User: The target is a DUF6950 family protein from Enterobacterales, possibly just one domain of it: MEIQVMNKRTRIQHLLAHAEEVLSKPYELGTNDCNIIVVRAIDILCDTEYTPIAYGQYSTVKDGLQIFKDNGYEDLEDLVSKHGVITEFPVIGDIMIDNLNASIVLNDVILAVNHTTKQFEVKRLSEYRDKVFYTIKG

The starting binder is a nanobody, numbered sequentially along its chain: DVQLVESGGGLVQPGGSLRLSCAASESISNIPLMAWYRQGPGEQRELVAVIFRNGITYYADSVKGRFTISRDNAKNMVYLLMSNLRPEDTAVYYCNRVDGGPWGQGTQVTVSS

Predicted complex (target, then binder):
Amino acid sequence: MEIQVMNKRTRIQHLLAHAEEVLSKPYELGTNDCNIIVVRAIDILCDTEYTPIAYGQYSTVKDGLQIFKDNGYEDLEDLVSKHGVITEFPVIGDIMIDNLNASIVLNDVILAVNHTTKQFEVKRLSEYRDKVFYTIKG
Amino acid sequence: DVQLVESGGGLVQPGGSLRLSCAASESISNIPLMAWYRQGPGEQRELVAVIFRNGITYYADSVKGRFTISRDNAKNMVYLLMSNLRPEDTAVYYCNRVDGGPWGQGTQVTVSS
Repeated sequence: MEIQVMNKRTRIQHLLAHAEEVLSKPYELGTNDCNIIVVRAIDILCDTEYTPIAYGQYSTVKDGLQIFKDNGYEDLEDLVSKHGVITEFPVIGDIMIDNLNASIVLNDVILAVNHTTKQFEVKRLSEYRDKVFYTIKG
Repeated sequence: DVQLVESGGGLVQPGGSLRLSCAASESISNIPLMAWYRQGPGEQRELVAVIFRNGITYYADSVKGRFTISRDNAKNMVYLLMSNLRPEDTAVYYCNRVDGGPWGQGTQVTVSS
């Protein structure tokens, strides 16, 4: 059995396709929320298997946090920190953490949740300069 | 790599319109995001508009309602329709694939005050 290793360009293309899919669906806890979009991004970048553990397995914020704790992480940021390092100069493929919110950097834009409309929106990265960013090591 | 060639710029009076074109040397059907940027005199390059393969768009606040980005995947073209142009829109405009391809030479848009 041969193991195929994707190059970085291909992983970024898959990540952007993931972002496109996120934008096409409503925000939904456990299927299309900050946890799911970020763990799927890490799976794409690092060949991990977090998404099957979390997807469709919770419908409340508390239960979503418990998924991380049951798997040895304090929260989403703790999981991200095991796969990446903080950066002051975020680039495409990096992860933004803002307390309980999280997003994927798509170059000069990021995804942000509009909790009033229950939709993800595209926002300018420069609006989030004071947030924490991680470069993911794939 | 995909080569991108911008065209359609020129000198226009305030309130006028221009249509910019971006021709790609290869298929853009598998490029999820295409974008237009601009760089004014003495300024940093800034994002103007983004278009996803599925048609979702984003516009900078300064151009929202006046500019329209579109893409024709079959012709390997990206467009920027600019209307109600203002002097502050004066810049070199660049088309780019968001996933890290090379920059083209850009096309100059000058809006005379």

How does it sit?

Model: Every structure and binding effect here is inferred by computation, not observed. The binder's P32 and L33, in CDR1, rest on the target's helical L16. In CDR2, F52, R53 and N54 surround target E20, while F52, I56 and Y58 cover a hydrophobic patch formed by target L23, V109 and V122. Framework residues Y37 and L47, with V98 of CDR3, meet the target's N107–D108 loop. Binder D1 forms a salt bridge with target R9, which also lies near the like-charged binder R97.

User: Does the V98→L mutant lose affinity for the target?

Model: No, predicted affinity is preserved. Leucine keeps valine's contact with target N107 and adds a backbone hydrogen bond to it, while binder D99 settles against target L16. These additions bring no clear benefit, so the starting design remains the incumbent, the best so far.

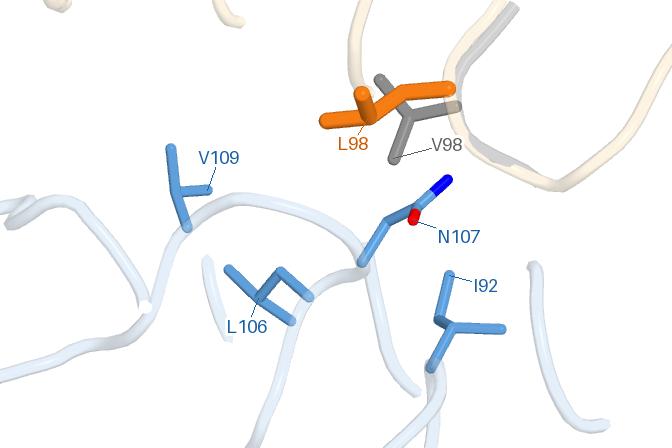
V98→L near target L106 and N107, with the old side chain gray, the new one orange and target residues blue. Here and below, any dashes link polar atoms that lie close in one sampled model; the discussion ignores those that don't recur across predictions.

User: Does L33→V make this a weaker binder?

Model: No, modelled binding is essentially unchanged. The shorter valine still reaches target L16, suggesting that leucine's extra carbon contributes little. The incumbent stays.

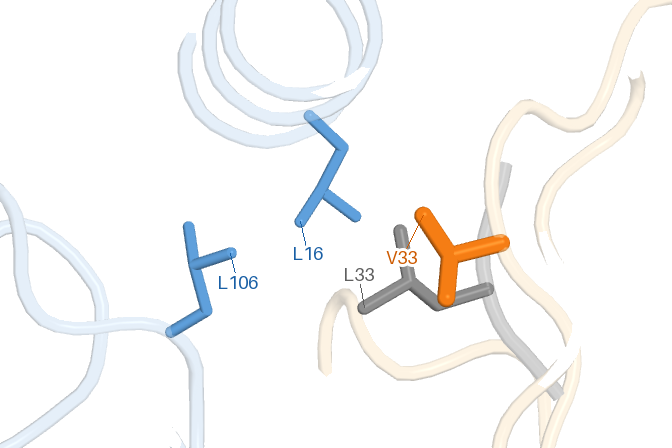
L33→V beside target L16 and L106.

User: What's the verdict on R53→W?

Model: Unfavorable: much weaker predicted binding. Arginine makes a salt bridge and a backbone hydrogen bond with target E20, whereas the mutant cannot be placed reliably on the target. A bulky, neutral tryptophan cannot pair with that negative charge, which may be why. The replacement is dropped.

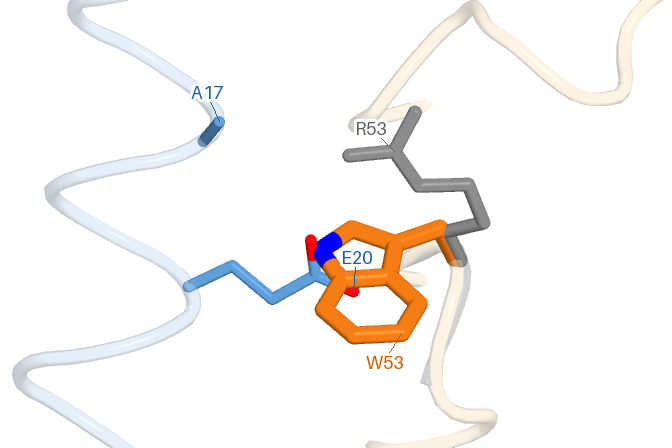
R53→W laid onto the earlier pose, near target A17 and E20.

User: Are L33→I, V50→T and F52→N together bad news?

Model: Yes, predicted binding suffers badly, and the incumbent stands. In the binder, L33 contacts target L16, V50 only grazes V109, and F52 spans E20, L23 and V122. The mutant has no dependable binding orientation. Trading a broad aromatic ring for a small polar amide is a plausible cause, but the three replacements cannot be separated.

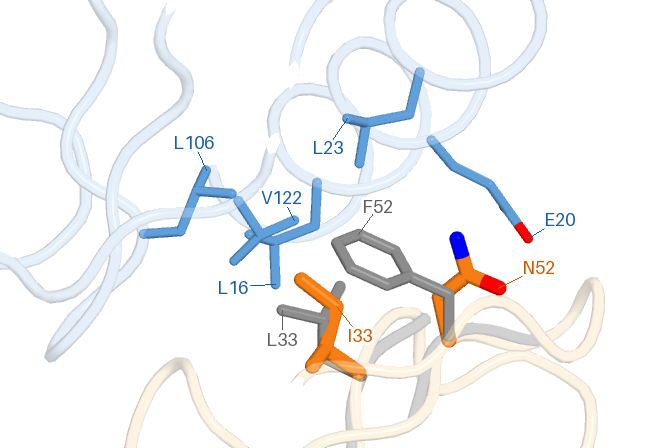
F52→N and L33→I laid onto the earlier pose, among target L16, E20, L23 and V122.

User: Do L33→Y and N54→Y cost affinity?

Model: Yes, a great deal is predicted to be lost. Binder L33 lies against target L16, and N54 nestles against E20 with a backbone hydrogen bond. With two tyrosines, no convincing complex emerges. The rings may crowd the helix, though either could be responsible, and neither is kept.

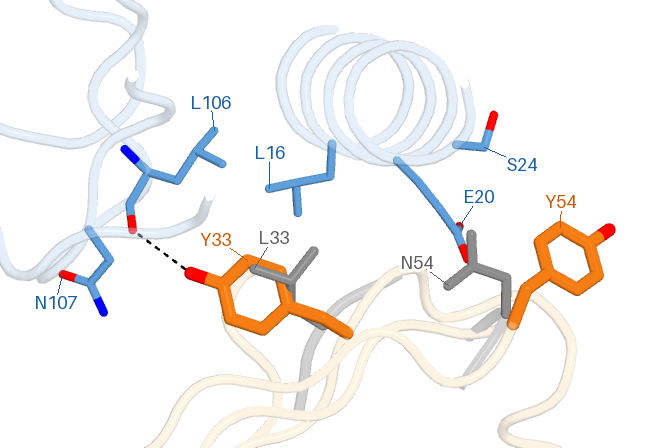
L33→Y and N54→Y near target L16, E20 and S24.

User: Do I56→H and Y58→I make a weaker binder?

Model: Yes, far weaker in the prediction, so the incumbent holds. Binder I56 covers target L23, and Y58 covers V109 and V122; the mutant's placement is uncertain. Making one side chain more polar and the other smaller may leave this hydrophobic patch poorly covered.

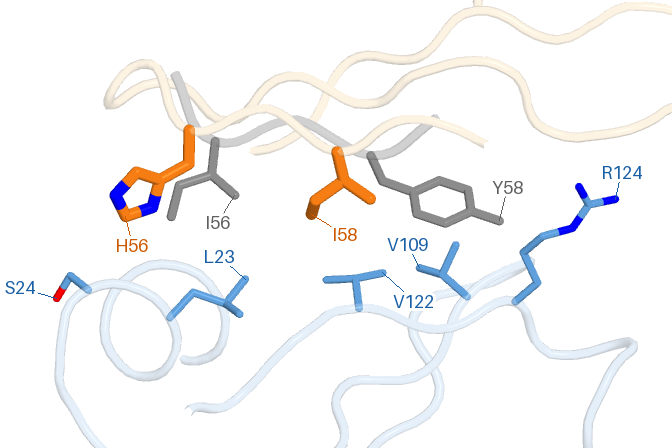
Y58→I and I56→H near target L23, V109 and V122.

User: What's the verdict on I56→Y with V98→L?

Model: Favorable: stronger predicted binding, and this mutant becomes the incumbent. Where isoleucine touches only target L23, tyrosine also lies on V122 and hydrogen-bonds to its backbone. Binder L98 keeps the N107 contact, adds a backbone hydrogen bond there and reaches target L106. Since V98→L alone is neutral, the tyrosine probably drives the gain, its ring suiting the hydrophobic surface and its hydroxyl the strand's backbone.

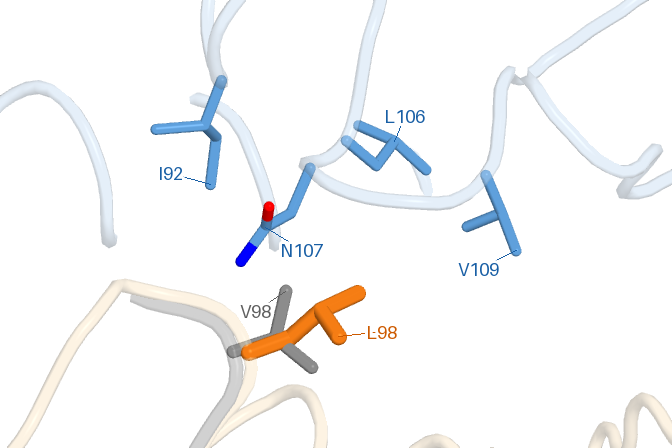
V98→L beside target I92, L106, N107 and V109.

User: Is F52→L with D99→N bad news?

Model: Yes, modelled binding falls steeply, with no trustworthy arrangement of the complex. In the incumbent, F52 lies across target A19, E20, L23 and V122, while D99 merely brushes residues such as R9 and Q13. Losing the ring seems the likelier cause, although the lost charge could matter too. Both replacements are discarded.

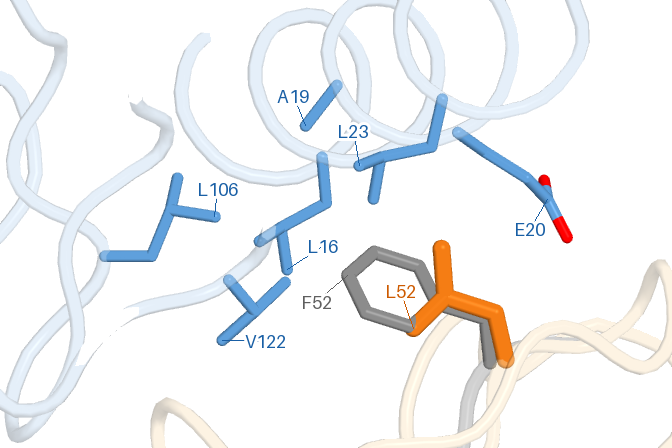
F52→L among target A19, E20, L23 and V122.

User: Does the mutant with R53→Y and L98→R lose affinity?

Model: Yes, the predicted loss is large, and the incumbent stays. The binder sits differently: position 53 gives up its salt bridge with target E20 and, as tyrosine, contacts L23 and V122, hydrogen-bonding to the V122 backbone. Position 98 leaves target L106 and N107 and, as arginine, pairs with E20. Moving the positive charge may draw the nanobody into a poorer orientation.

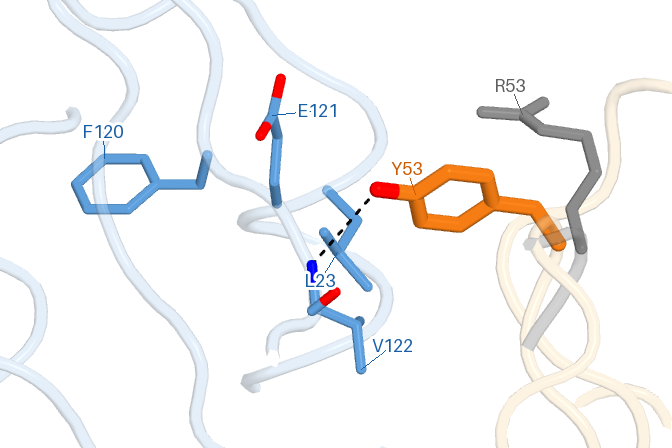
R53→Y near target L23, F120 and V122, with the old binder laid onto the new pose.

User: Does G101→S weaken the binder?

Model: No, it is predicted to be much stronger and becomes the incumbent. Glycine and serine at this CDR3 position both only skim target R9. Elsewhere, binder D99 gains contact with target R9 and Q13, Y37 hydrogen-bonds to N107, and L98 loses its hold on L106 and N107. These shifts don't clearly explain so large a gain; serine, being less flexible, may steady the loop.

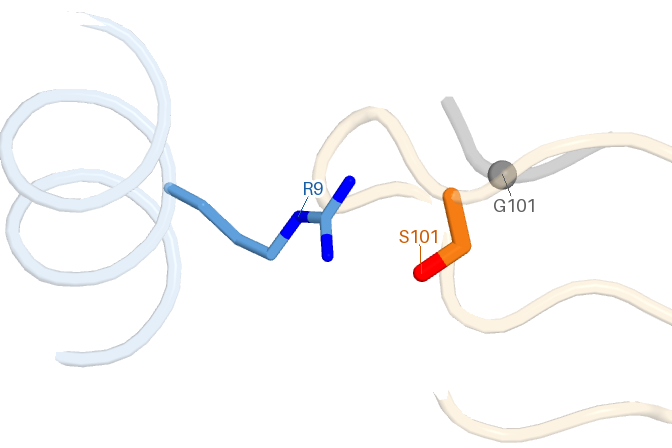
G101→S near target R9.

User: What's the verdict on P32→Y with N54→Y?

Model: Unfavorable: much weaker computed binding, so neither is kept. Binder Y32 touches target L16 and A17 just as proline does. Y54 stays against E20 but loses asparagine's hydrogen bond to that residue's backbone. Binder L98 regains target N107, while Y37 loses N107, L47 loses D108, and R53 fits less closely against E20. The added bulk may unsettle the interface. Both mutants containing N54→Y fare poorly, but neither isolates it.

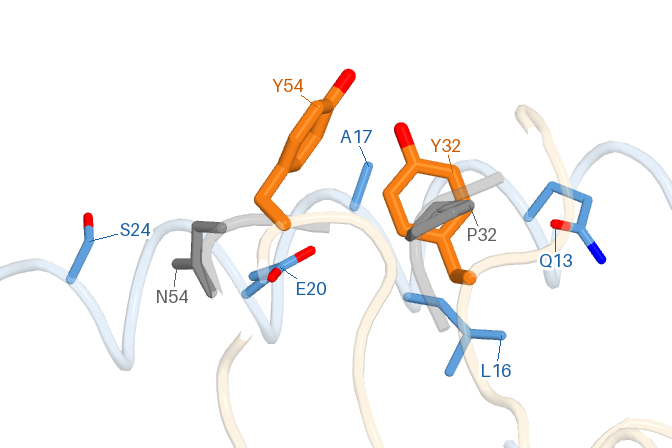
P32→Y and N54→Y beside target L16, A17 and E20.

User: Are P32→I, L33→V and D99→E bad news?

Model: No, predicted binding rises, and all three enter the incumbent. Binder I32 extends proline's contacts with target L16 and A17 to E20, while V33 recedes from L16. The longer E99 keeps aspartate's hydrogen bond to target Q13 but lies on I12 and L16 instead of R9 and Q13. Binder L98 recovers L106 and its backbone hydrogen bond to N107; the Y37–N107 hydrogen bond and a salt bridge from binder D61 to target R124 disappear. Better coverage of the helix may explain the gain, though no single replacement can claim it.

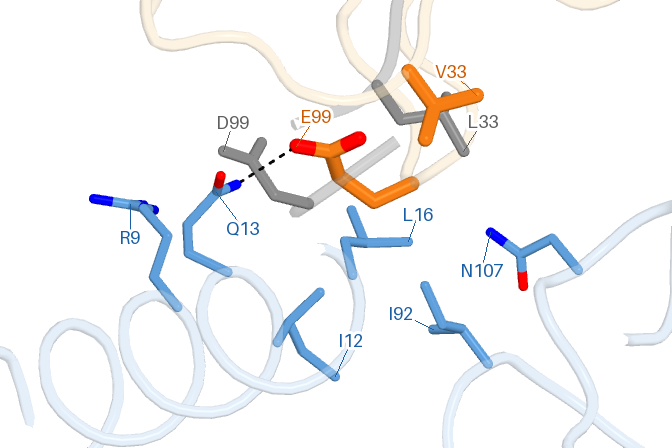
D99→E and L33→V near target I12, Q13 and L16.

User: Do F52→M and Y58→P cost affinity?

Model: Yes, predicted affinity drops sharply, and the incumbent remains. The two rings cover target A19, E20, L23, V109 and V122 between them, and without them no credible complex is found. Flexible methionine may be a poor substitute for a flat ring, and proline could distort the binder's strand.

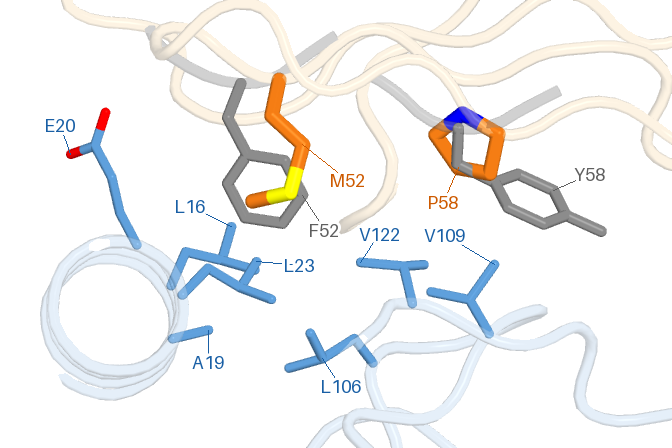
F52→M and Y58→P among target A19, L23, V109 and V122.

User: Does Y56→R make a weaker binder?

Model: Yes, weaker by prediction, so tyrosine stays. Arginine still touches target L23 and hydrogen-bonds to the backbones of L23 and F120, but loses both contacts with V122. Binder Y58 gains target R124, and R53 loses its backbone hydrogen bond to E20. The new polar contacts apparently cannot make up for the ring's fit on V122.

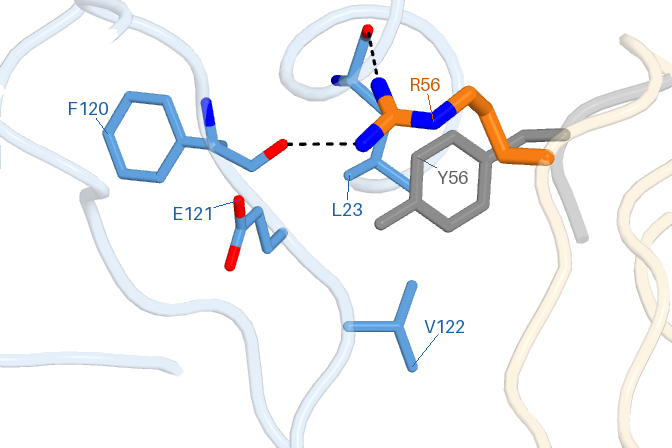
Y56→R near target L23, F120 and V122.

User: What's the verdict on R53→Q, N54→H and Y56→L?

Model: Unfavorable: far weaker modelled binding, leaving the incumbent in place. Binder Q53 and H54 both hydrogen-bond to target E20, but the salt bridge and the bond to E20's backbone are gone. L56 keeps L23 and loses V122. Although binder V33 regains L16, I32 slips off E20, and F52 off A19 and V122. The damage may well be shared among the three.

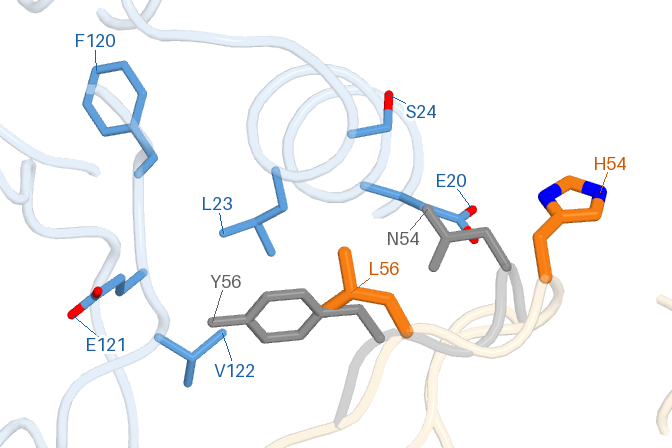
Y56→L and N54→H near target E20, L23 and V122.

User: Is Y56→E bad news?

Model: Yes, predicted binding suffers, and the replacement is not kept. Glutamate touches target L23 but neither covers V122 nor bonds to its backbone, and binder L47 loses target D108. With both charges faring worse than tyrosine, this position seems to favor a neutral ring that reaches V122.

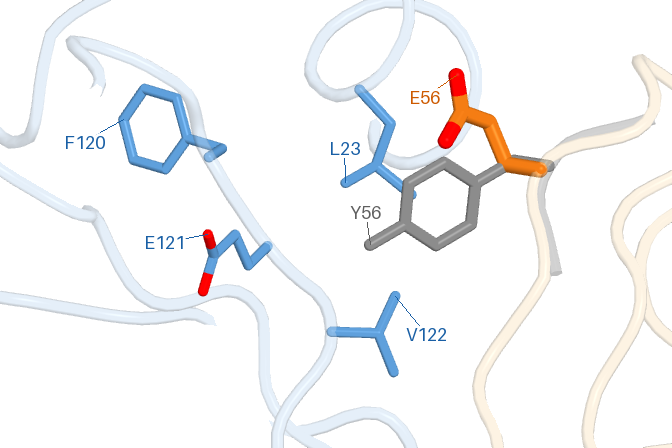
Y56→E near target L23, E121 and V122.

User: Which design is best overall, and what does this target want?

Model: The best carries P32→I, L33→V, I56→Y, V98→L, D99→E and G101→S. It is predicted to bind far better than the start, with a confidently modelled interface: DVQLVESGGGLVQPGGSLRLSCAASESISNIIVMAWYRQGPGEQRELVAVIFRNGYTYYADSVKGRFTISRDNAKNMVYLLMSNLRPEDTAVYYCNRLEGSPWGQGTQVTVSS

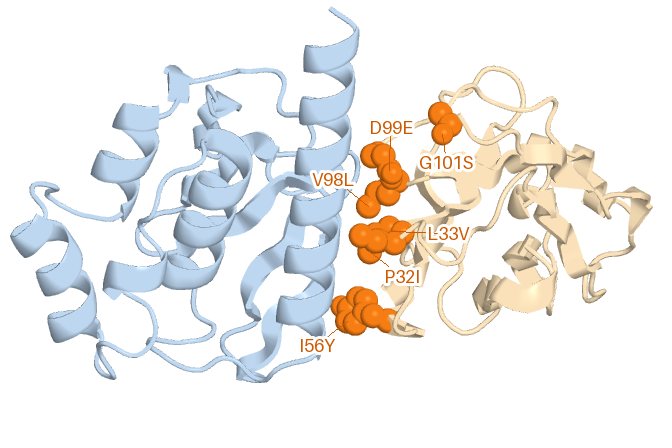
The final complex, with the target pale blue, the binder pale orange and side chains that differ from the start as orange spheres.

The predictions favor aromatic binder residues at 52, 56 and 58 over target L23, V109 and V122, with Y56 also bonding to the V122 backbone. At target E20 they favor a positive R53 and a compact, polar N54. The evidence for 52, 54 and 58 comes only from combined replacements.

Along the target's I12–A17 stretch, the favored combination is a hydrophobic I32 and an E99 long enough to lie on I12 and L16 while bonding to Q13. Binder Y37, L47 and L98 hold the L106–D108 segment. Leucine and valine both serve at 33 and 98, and serine is strongly preferred to glycine at 101, despite little direct contact.

The predictions argue against removing the rings at 52 and 58, losing the positive charge at 53, putting a bulky ring at 54, or placing either charge at 56.